Designing a minibinder against a phosphopantetheine-binding protein

How can a small protein cover a patch of oily side chains while also satisfying the polar and charged groups among them? Burying hydrocarbon is favorable, but a polar group stripped of water needs a new partner. That is the problem posed by this site on a phosphopantetheine-binding protein from Streptosporangiales, whose sequence here may be a single domain. All the structures and binding outcomes below are predicted by computer, not measured.

Target sequence: EALCGVFAQVLGLERVGVDDDFFALGGHSLLAIQLVNVIREVIGVEVRIADVFDTPTVAGLAHRIEQGRPSRPALRPMRRGQEDS

Starting binder, 92 residues: NRIIRETRRLIRRIRGRGLREVKRLLEERLAALEAAGDDGTDTQQFITVLRAAIQVLDEGEAEGNPDAERHAVRIAIRMLEQLLPYLEEQAQ

Folding the sequences together gives this model.
């Protein structure tokens, strides 16, 4: 929900749905950089620019954020072989 | 338009190159733009994308495997390719 608002803010739209593609809605490299910065400031989580390019929807980034929650190192180890290709 | 031509030329130079060579080329271009002191909007946007692309390359290099490096290079190229139509639209 909050992430939909951040997408809308960055894209200059009134509303963004969870399955809307950032780049299909008019996003590009400059806005992706801004998006990461606003997510950090408003939501308080770190998202990599590469993550935006790999999964450019609110749903996809929310899933990535859920897996990479801040402040809990070693809470649950992740297997790397599944995501590298 | 000079920034558009420079961006297009840079994309051609980095295609097919490895991560370290691509990063060197992006850093060289970034340094040249900063030294020129041009505060024009197009130049600043190019600088912003270059810095971010270098960060993507640094993150890929830190993964320490060839697949991650190739992925990072592809994203860096996409970032530059997306900048071109934006700059072309503004030049109209």
């Amino acid at each position: 929900e909050a992430l939909c608002g951040v997408f809308a803010q960055v894209l200059g739209l009134e509303r963004v749905g969870v399955d809307d593609d950032f780049f299909a809605l008019g996003g590009h490299s400059l806005l992706a950089i801004q998006l990461v910065n606003v997510i950090r400031e408003v939501i308080g989580v770190e998202v990599r620019i590469a993550d935006v390019f790999d999964t450019p929807t609110v749903a996809g980034l929310a899933h990535r954020i859920e897996q990479g929650r801040p402040s809990r190192p070693a809470l649950r180890p992740m297997r790397r072989g599944q995501e590298d290709s | 338009n000079r920034i558009i031509r420079e961006t297009r030329r840079l994309i051609r130079r980095i295609r097919g190159r490895g991560l370290r060579e691509v990063k060197r080329l992006l850093e060289e271009r970034l340094a040249a733009l900063e030294a020129a002191g041009d505060d024009g909007t197009d130049t600043q946007q190019f600088i912003t994308v270059l810095r971010a692309a270098i960060q993507v390359l640094d993150e890929g290099e830190a993964e320490g495997n060839p697949d991650a490096e190739r992925h990072a290079v592809r994203i860096a190229i996409r970032m530059l390719e997306q900048l071109l139509p934006y700059l072309e639209e503004q030049a109209q």

The target presents hydrophobic Phe23, Leu30, Ile33, Ile49, Ala50 and Phe53, along with Ser29 and Asp54, on helices, and His28 and Arg48 on loops. The binder meets them with its third and fourth helices. Each round edits the best binder so far, called the parent.

Q: What do E63D in helix 3, and R78H and L83I in helix 4, do in round 1?

A: The variant is predicted to bind worse. Asp63 keeps the salt bridge to target Arg48, His78 still touches target Phe53, and Ile83 still meets target Leu30. However, the binder's unedited Gln82 loses its hydrogen bond to the target's Ser29 backbone and its contact with Phe53. Similar side chains may disturb a neighbor while keeping their own partners. The parent stays.

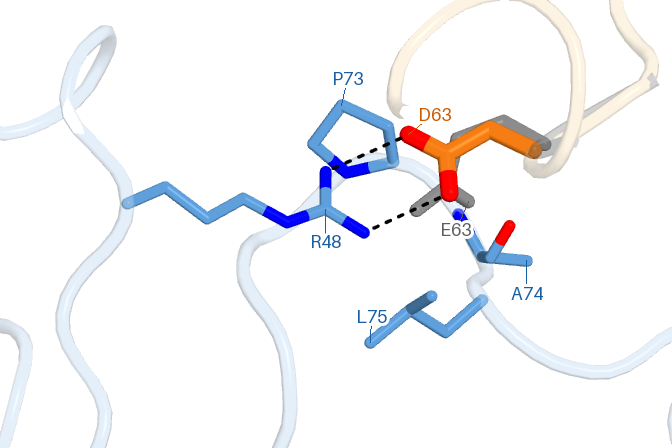
E63D near target Arg48 and Leu75, with the old binder laid onto the new pose; the old side chain is gray, the new one orange and the target blue. Dashes in these pictures mark polar contacts in a single prediction; the text follows the consensus of the predictions, so the two can differ.

Q: How does round 2 fare, with V49A in helix 3 and I75L and Y86F in helix 4?

A: Predicted binding is worse, and the edits are dropped. Val49 rested on target Ser29 and Leu30, whereas the smaller Ala49 only grazes Leu30 and Ile33. Leu75 and Phe86 in the binder retain their predecessors' partners, but its Gln82 loses a hydrogen bond to Ser29. Thinner hydrophobic cover is a plausible cause, though no edit is isolated.

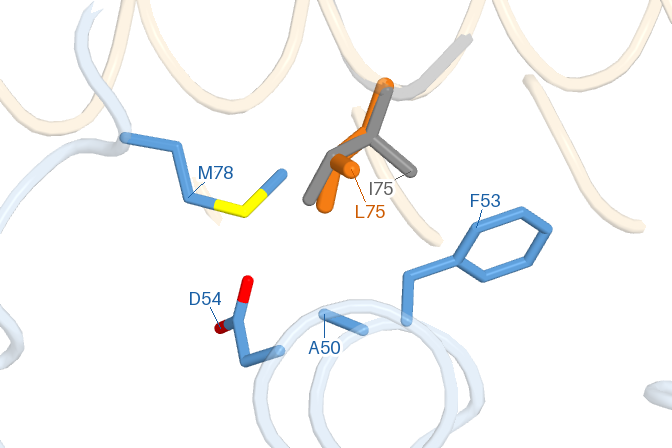
I75L beside target Ala50, Phe53 and Asp54, with the old binder laid onto the new pose.

Q: Round 3 combines A52W, E63I and Q82E. What follows?

A: This design is expected to bind worse. Bulky Trp52 reaches beyond target Ile33 to Ile49, which the binder's Val56 no longer touches. Ile63 cannot form the salt bridge to target Arg48. Glu82 keeps target Phe23 and Phe53 but loses His28 and the hydrogen bonds to Ser29, perhaps because a carboxylate cannot donate as glutamine's amide does. The parent stands.

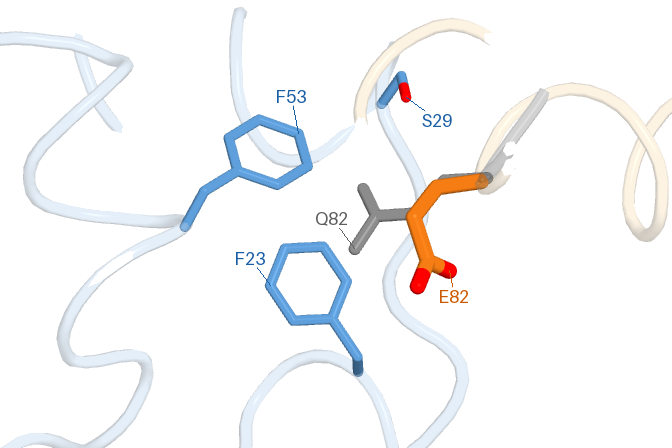
Q82E among target Phe23, Ser29 and Phe53, with the old binder laid onto the new pose.

Q: What about E63N, I75Y and Y86I in round 4?

A: Predicted binding is about the same, so the parent stays. Tyr75 keeps target Ala50 and Phe53 and gains a hydrogen bond to Asp54, while the binder's His71 loses its own. Ile86 still covers target His28 and Leu30. Asn63 gives up target Arg48, and binder Gln82 loses Phe53 and a hydrogen bond to Ser29. Gains may offset losses, but the salt bridge from position 63 appears dispensable.

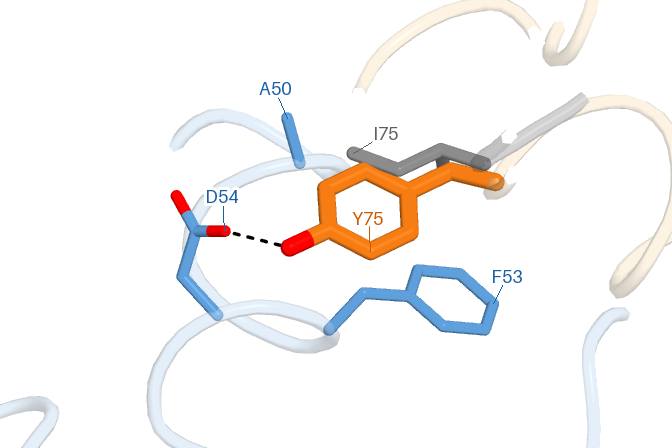
I75Y beside target Ala50, Phe53 and Asp54.

Q: Round 5 shortens an amide in helix 3 with Q45N. Does it matter?

A: The prediction hardly moves. Asn45 lies against target Leu30 just as Gln45 did, suggesting that either length serves. The edit is not kept.

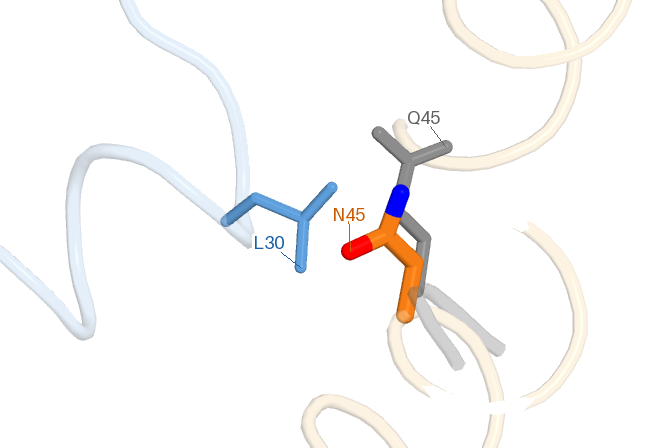
Q45N next to target Leu30.

Q: What does L19N, in helix 2, do in round 6?

A: It leaves predicted binding essentially unchanged. Neither the oily leucine nor the polar asparagine has a steady target contact, and the parent keeps Leu19.

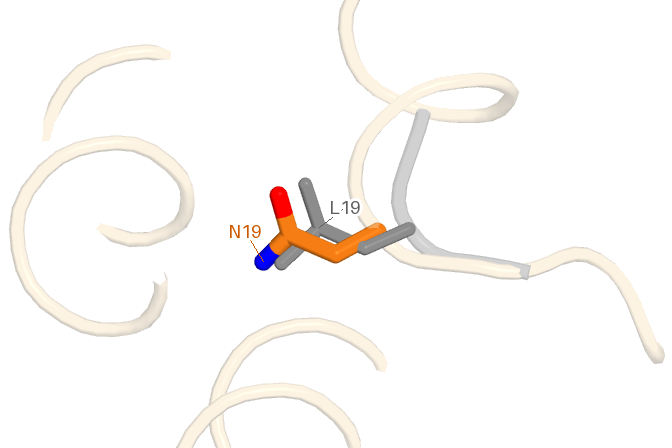
L19N, with no target residue close enough to draw.

Q: Round 7 makes M79S in helix 4. What happens?

A: The binder is predicted to bind worse, so Met79 stays. Methionine's long, flexible side chain reaches target Ile49 and Phe53, while serine keeps only Phe53. The backbone hydrogen bond to target Ser29 survives, but nearby binder Gln82 loses His28 and its bond to the Ser29 backbone. Methionine probably both fills a hydrophobic space and supports that neighbor.

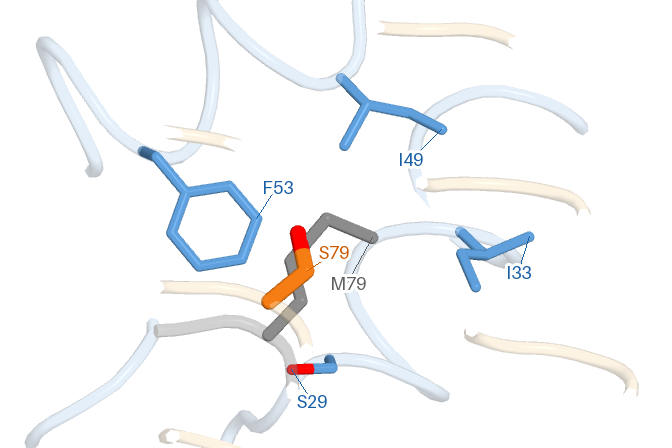
M79S among target Ser29, Ile33, Ile49 and Phe53.

Q: How do T48I, I75V and M79Y fare in round 8?

A: The variant is predicted to bind far worse and is discarded. In the parent, Thr48 covers target Leu30 and Ile33, Ile75 covers Ala50 and Phe53, and Met79 covers Ile49 and Phe53. The variant cannot be placed reliably on the target, so its contacts are unknown. A rigid ring may not fit methionine's space, but that is a guess.

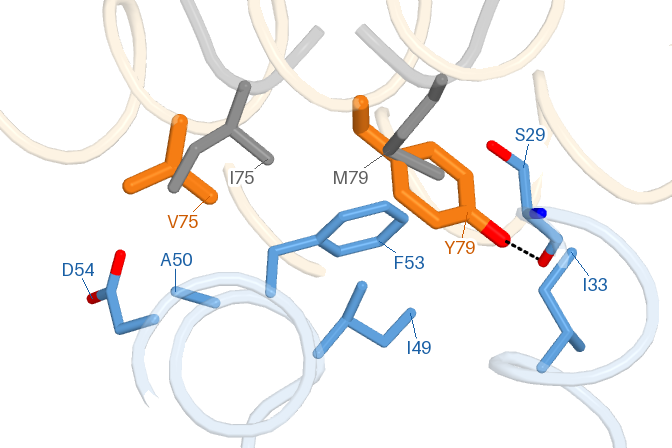
M79Y and I75V near target Ser29, Ile49, Ala50 and Phe53.

Q: Round 9 makes N1H at the chain's start, T7V in helix 1 and E89R in helix 4. What results?

A: This design is predicted to bind better and becomes the parent. None of these positions steadily touches the target before or after, so contacts do not explain the gain. An effect on the binder's fold or charge is possible, but no single edit can be credited.

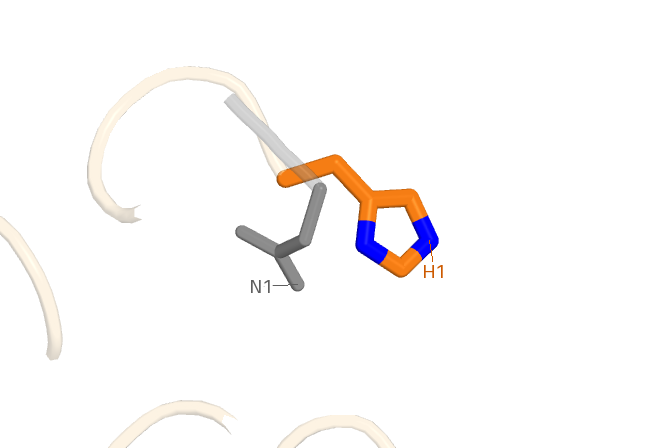
N1H, with no target residue close enough to draw.

Q: What does A52M, in helix 3, do by itself in round 10?

A: Predicted binding gets worse, and Ala52 is retained. Alanine touches target Ile33, and methionine adds Ile49, as tryptophan did. Extra contact need not mean better fit: the helix may sit best with a small side chain here.

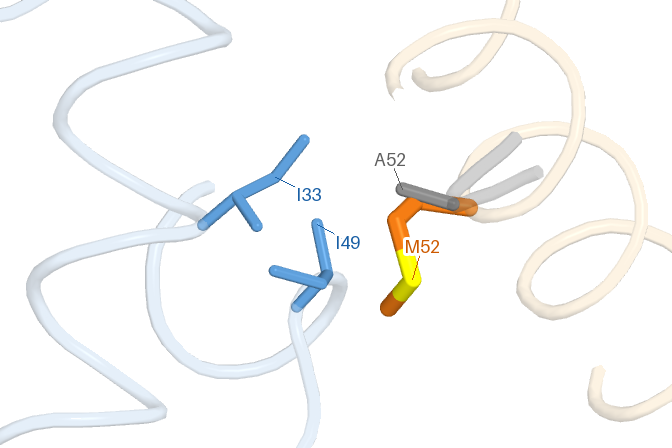
A52M beside target Ile33 and Ile49.

Q: And Q45E, A52V and L83K in round 11?

A: The prediction is for far worse binding. Glu45 still meets target Leu30, and Val52 adds Ile49 to Ile33. Lys83 only brushes target Ser29 and Leu30, replacing leucine's hydrophobic contact with a charged side chain. Binder Arg78 gains a hydrogen bond to the target's Phe53 backbone, but Thr48, His71 and Gln82 in the binder all lose contacts. Crowding and charge near an oily surface may both contribute. The parent is unchanged.

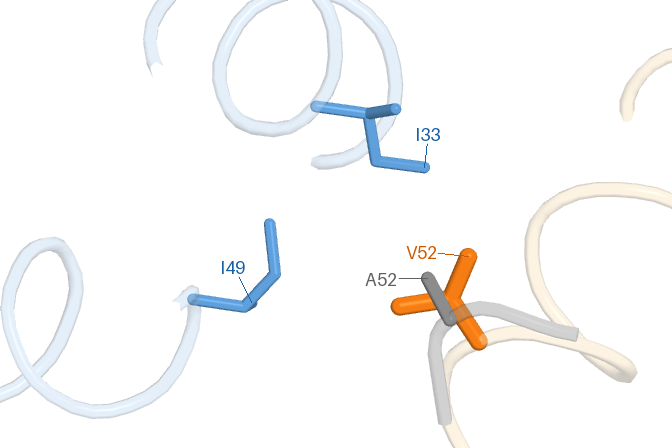
A52V beside target Ile33 and Ile49.

Q: Round 12 makes P85A in helix 4. What is the effect?

A: The variant is predicted to bind better, and it is the new parent. Neither residue steadily contacts the target. Proline lacks the backbone NH used in helical hydrogen bonding, so alanine may steady the stretch carrying binder Gln82, Leu83 and Tyr86.

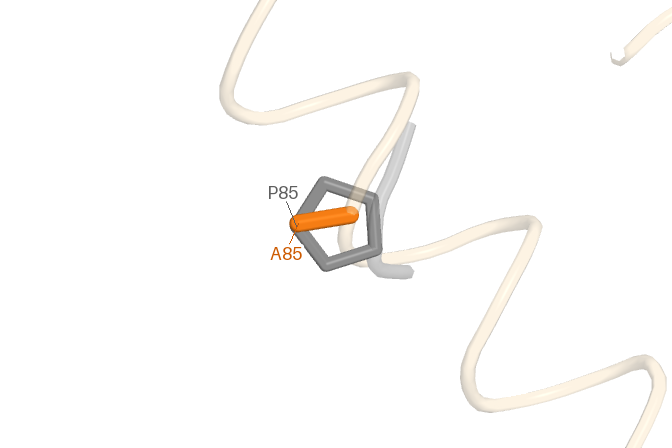
P85A, with the old binder laid onto the new pose and no target residue close enough to draw.

Q: What comes of E59L, E63F and L83V in round 13?

A: Far worse binding is predicted, and the edits are dropped. In this parent, Glu59 forms the salt bridge to target Arg48, and Glu63 has no steady contact. Leu59 still touches Arg48 but cannot pair with its charge. Leu59 and Phe63 both reach the target's Leu75, and the shorter Val83 keeps target Leu30, while binder Gln82 loses Phe53. The new oily contacts apparently do not make up for these losses.

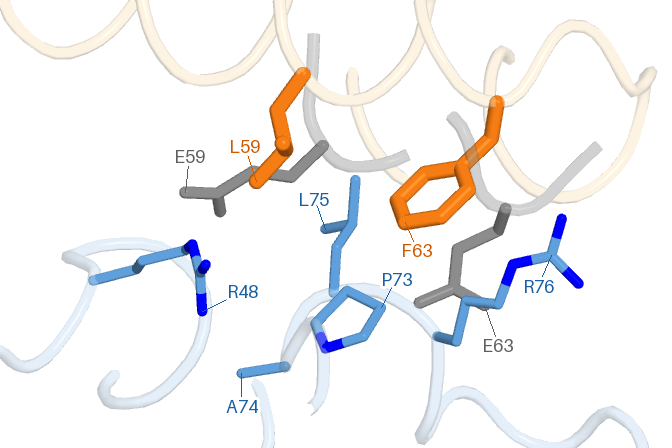
E59L and E63F near target Arg48 and Leu75.

Q: Round 14 puts I75T, M79W and Q82R into helix 4. How does it fare?

A: It is expected to bind far worse, and the parent stays. No trustworthy binding arrangement emerges. All the replaced residues touched target Phe53, and Met79 and Gln82 also hydrogen-bonded to Ser29. Tryptophan and arginine may crowd this region, while threonine offers less hydrocarbon, but their effects cannot be separated.

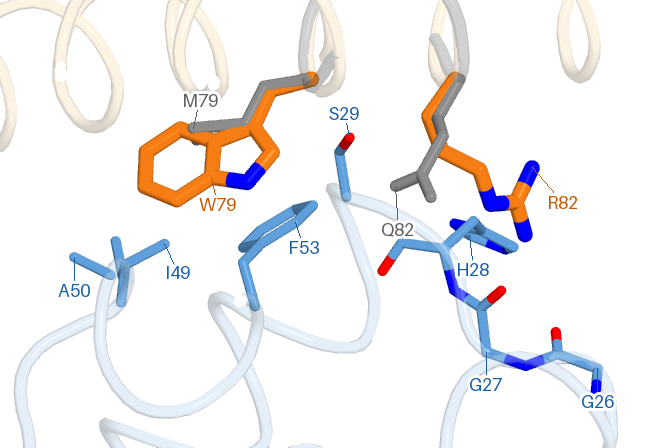
Q82R and M79W near target His28, Ser29, Ile49 and Phe53, with the variant laid onto the earlier design's pose.

Q: What do T48I, M79L and L83F do in round 15?

A: Together they make predicted binding far worse. The binder shifts on the target. Ile48 keeps target Leu30 but loses Ile33, and Leu79 retains methionine's partners. Phe83 leaves Leu30 and makes a backbone hydrogen bond to target Ser29, while binder Gln82 loses its bonds to Ser29 and its contact with His28. Shape seems to matter as well as hydrophobicity. Nothing is carried forward.

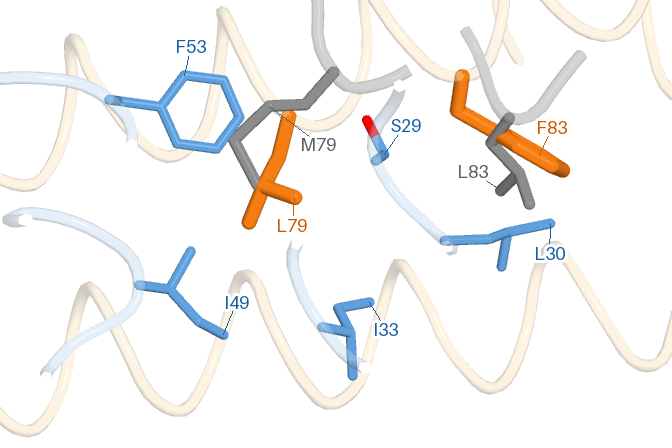
M79L and L83F near target Ser29, Leu30, Ile49 and Phe53.

Q: How about I75M, L83P and Y86D in round 16?

A: This variant too is predicted to bind far worse and is set aside. Met75 keeps target Phe53 but loses Ala50, Pro83 trades Leu30 for Ser29, and Asp86 merely grazes His28, where tyrosine covered His28 and Leu30. Binder Gln82 also loses Phe53. Uncovering Leu30 and putting proline in the helix are both likely costs.

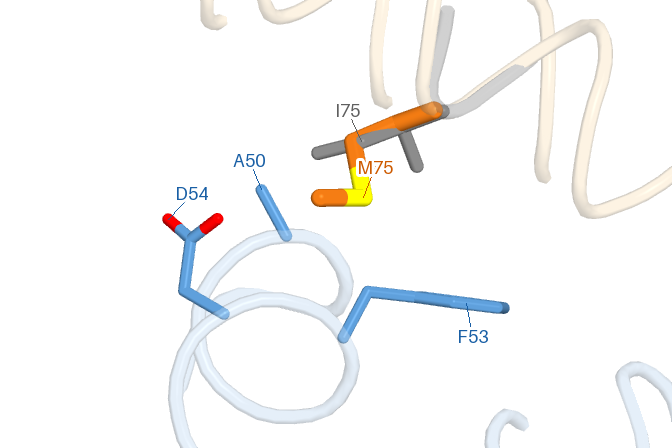
I75M beside target Ala50, Phe53 and Asp54.

Q: Round 17 combines T48I, E63I and Q82M. What happens?

A: Binding is predicted to be worse, so the parent stays. Ile48 keeps target Leu30 and Ile33, and position 63 still has no steady partner. Met82 touches target Phe23, His28 and Phe53 as glutamine did, but the hydrogen bonds to Ser29 vanish, and binder Leu83 loses Leu30. The contacts point toward position 82.

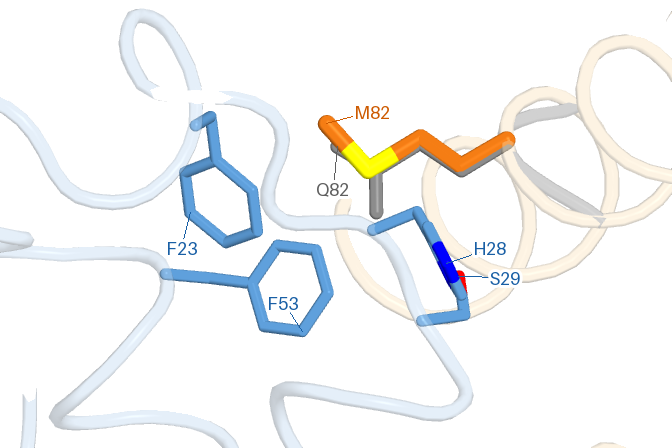
Q82M among target Phe23, His28, Ser29 and Phe53, with the old binder laid onto the new pose.

Q: What does Q82M do alone in round 18?

A: It is predicted to bind worse and is not kept. Again methionine preserves the aromatic contacts but loses target Ser29, and binder Leu83 comes off Leu30. This edit suffices to do harm, probably because glutamine's amide anchors the helix in a way that methionine cannot.

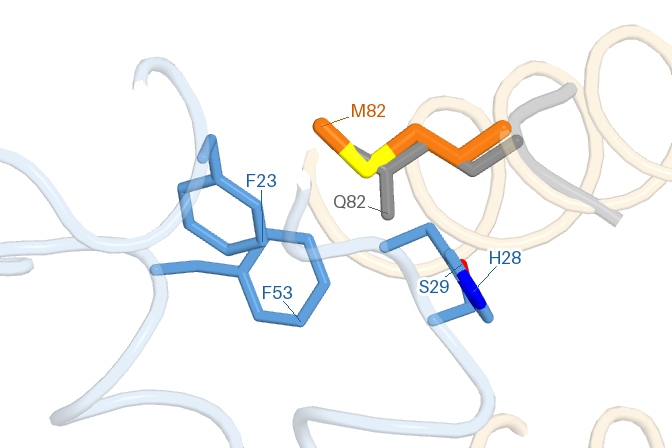
Q82M among target Phe23, His28, Ser29 and Phe53.

The best design is the round 12 parent, carrying N1H, T7V, P85A and E89R. It is predicted to bind far better than the start, with a confidently modelled interface, although none of its edited residues steadily touches the target.

Final binder: HRIIREVRRLIRRIRGRGLREVKRLLEERLAALEAAGDDGTDTQQFITVLRAAIQVLDEGEAEGNPDAERHAVRIAIRMLEQLLAYLERQAQ

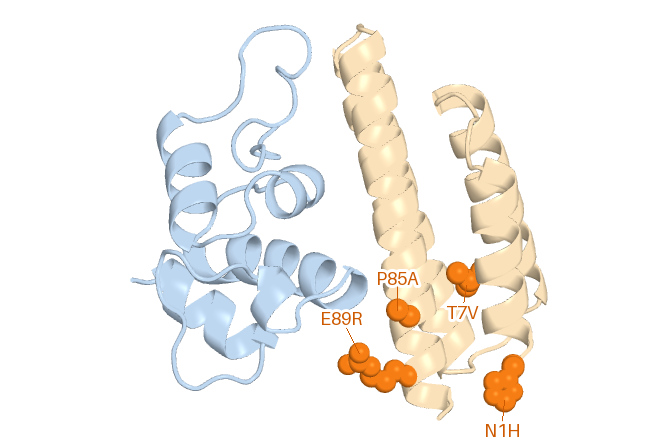
The final complex, with the target pale blue, the binder pale orange and side chains that differ from the start as orange spheres.

What does this target want? The predictions favor a binder with glutamine at 82, hydrogen-bonding to target Ser29 among aromatic rings, methionine at 79 against target Ile49 and Phe53, and small alanine at 52 facing target Ile33. Single edits support each choice. Combined edits, which are weaker evidence, favor binder Val49 and Leu83 over target Leu30 and acidic Glu59 beside target Arg48. Binder positions 75 and 86 seem to accept other sizable, largely hydrophobic residues, 45 takes either amide, and 63 need not be charged.

The predictions argue against bulk at binder position 52, shrinking 79 or giving it a large ring, losing the amide at 82, and putting charge at 83. They also favor keeping proline out of helix 4, even where it makes no contact with the target.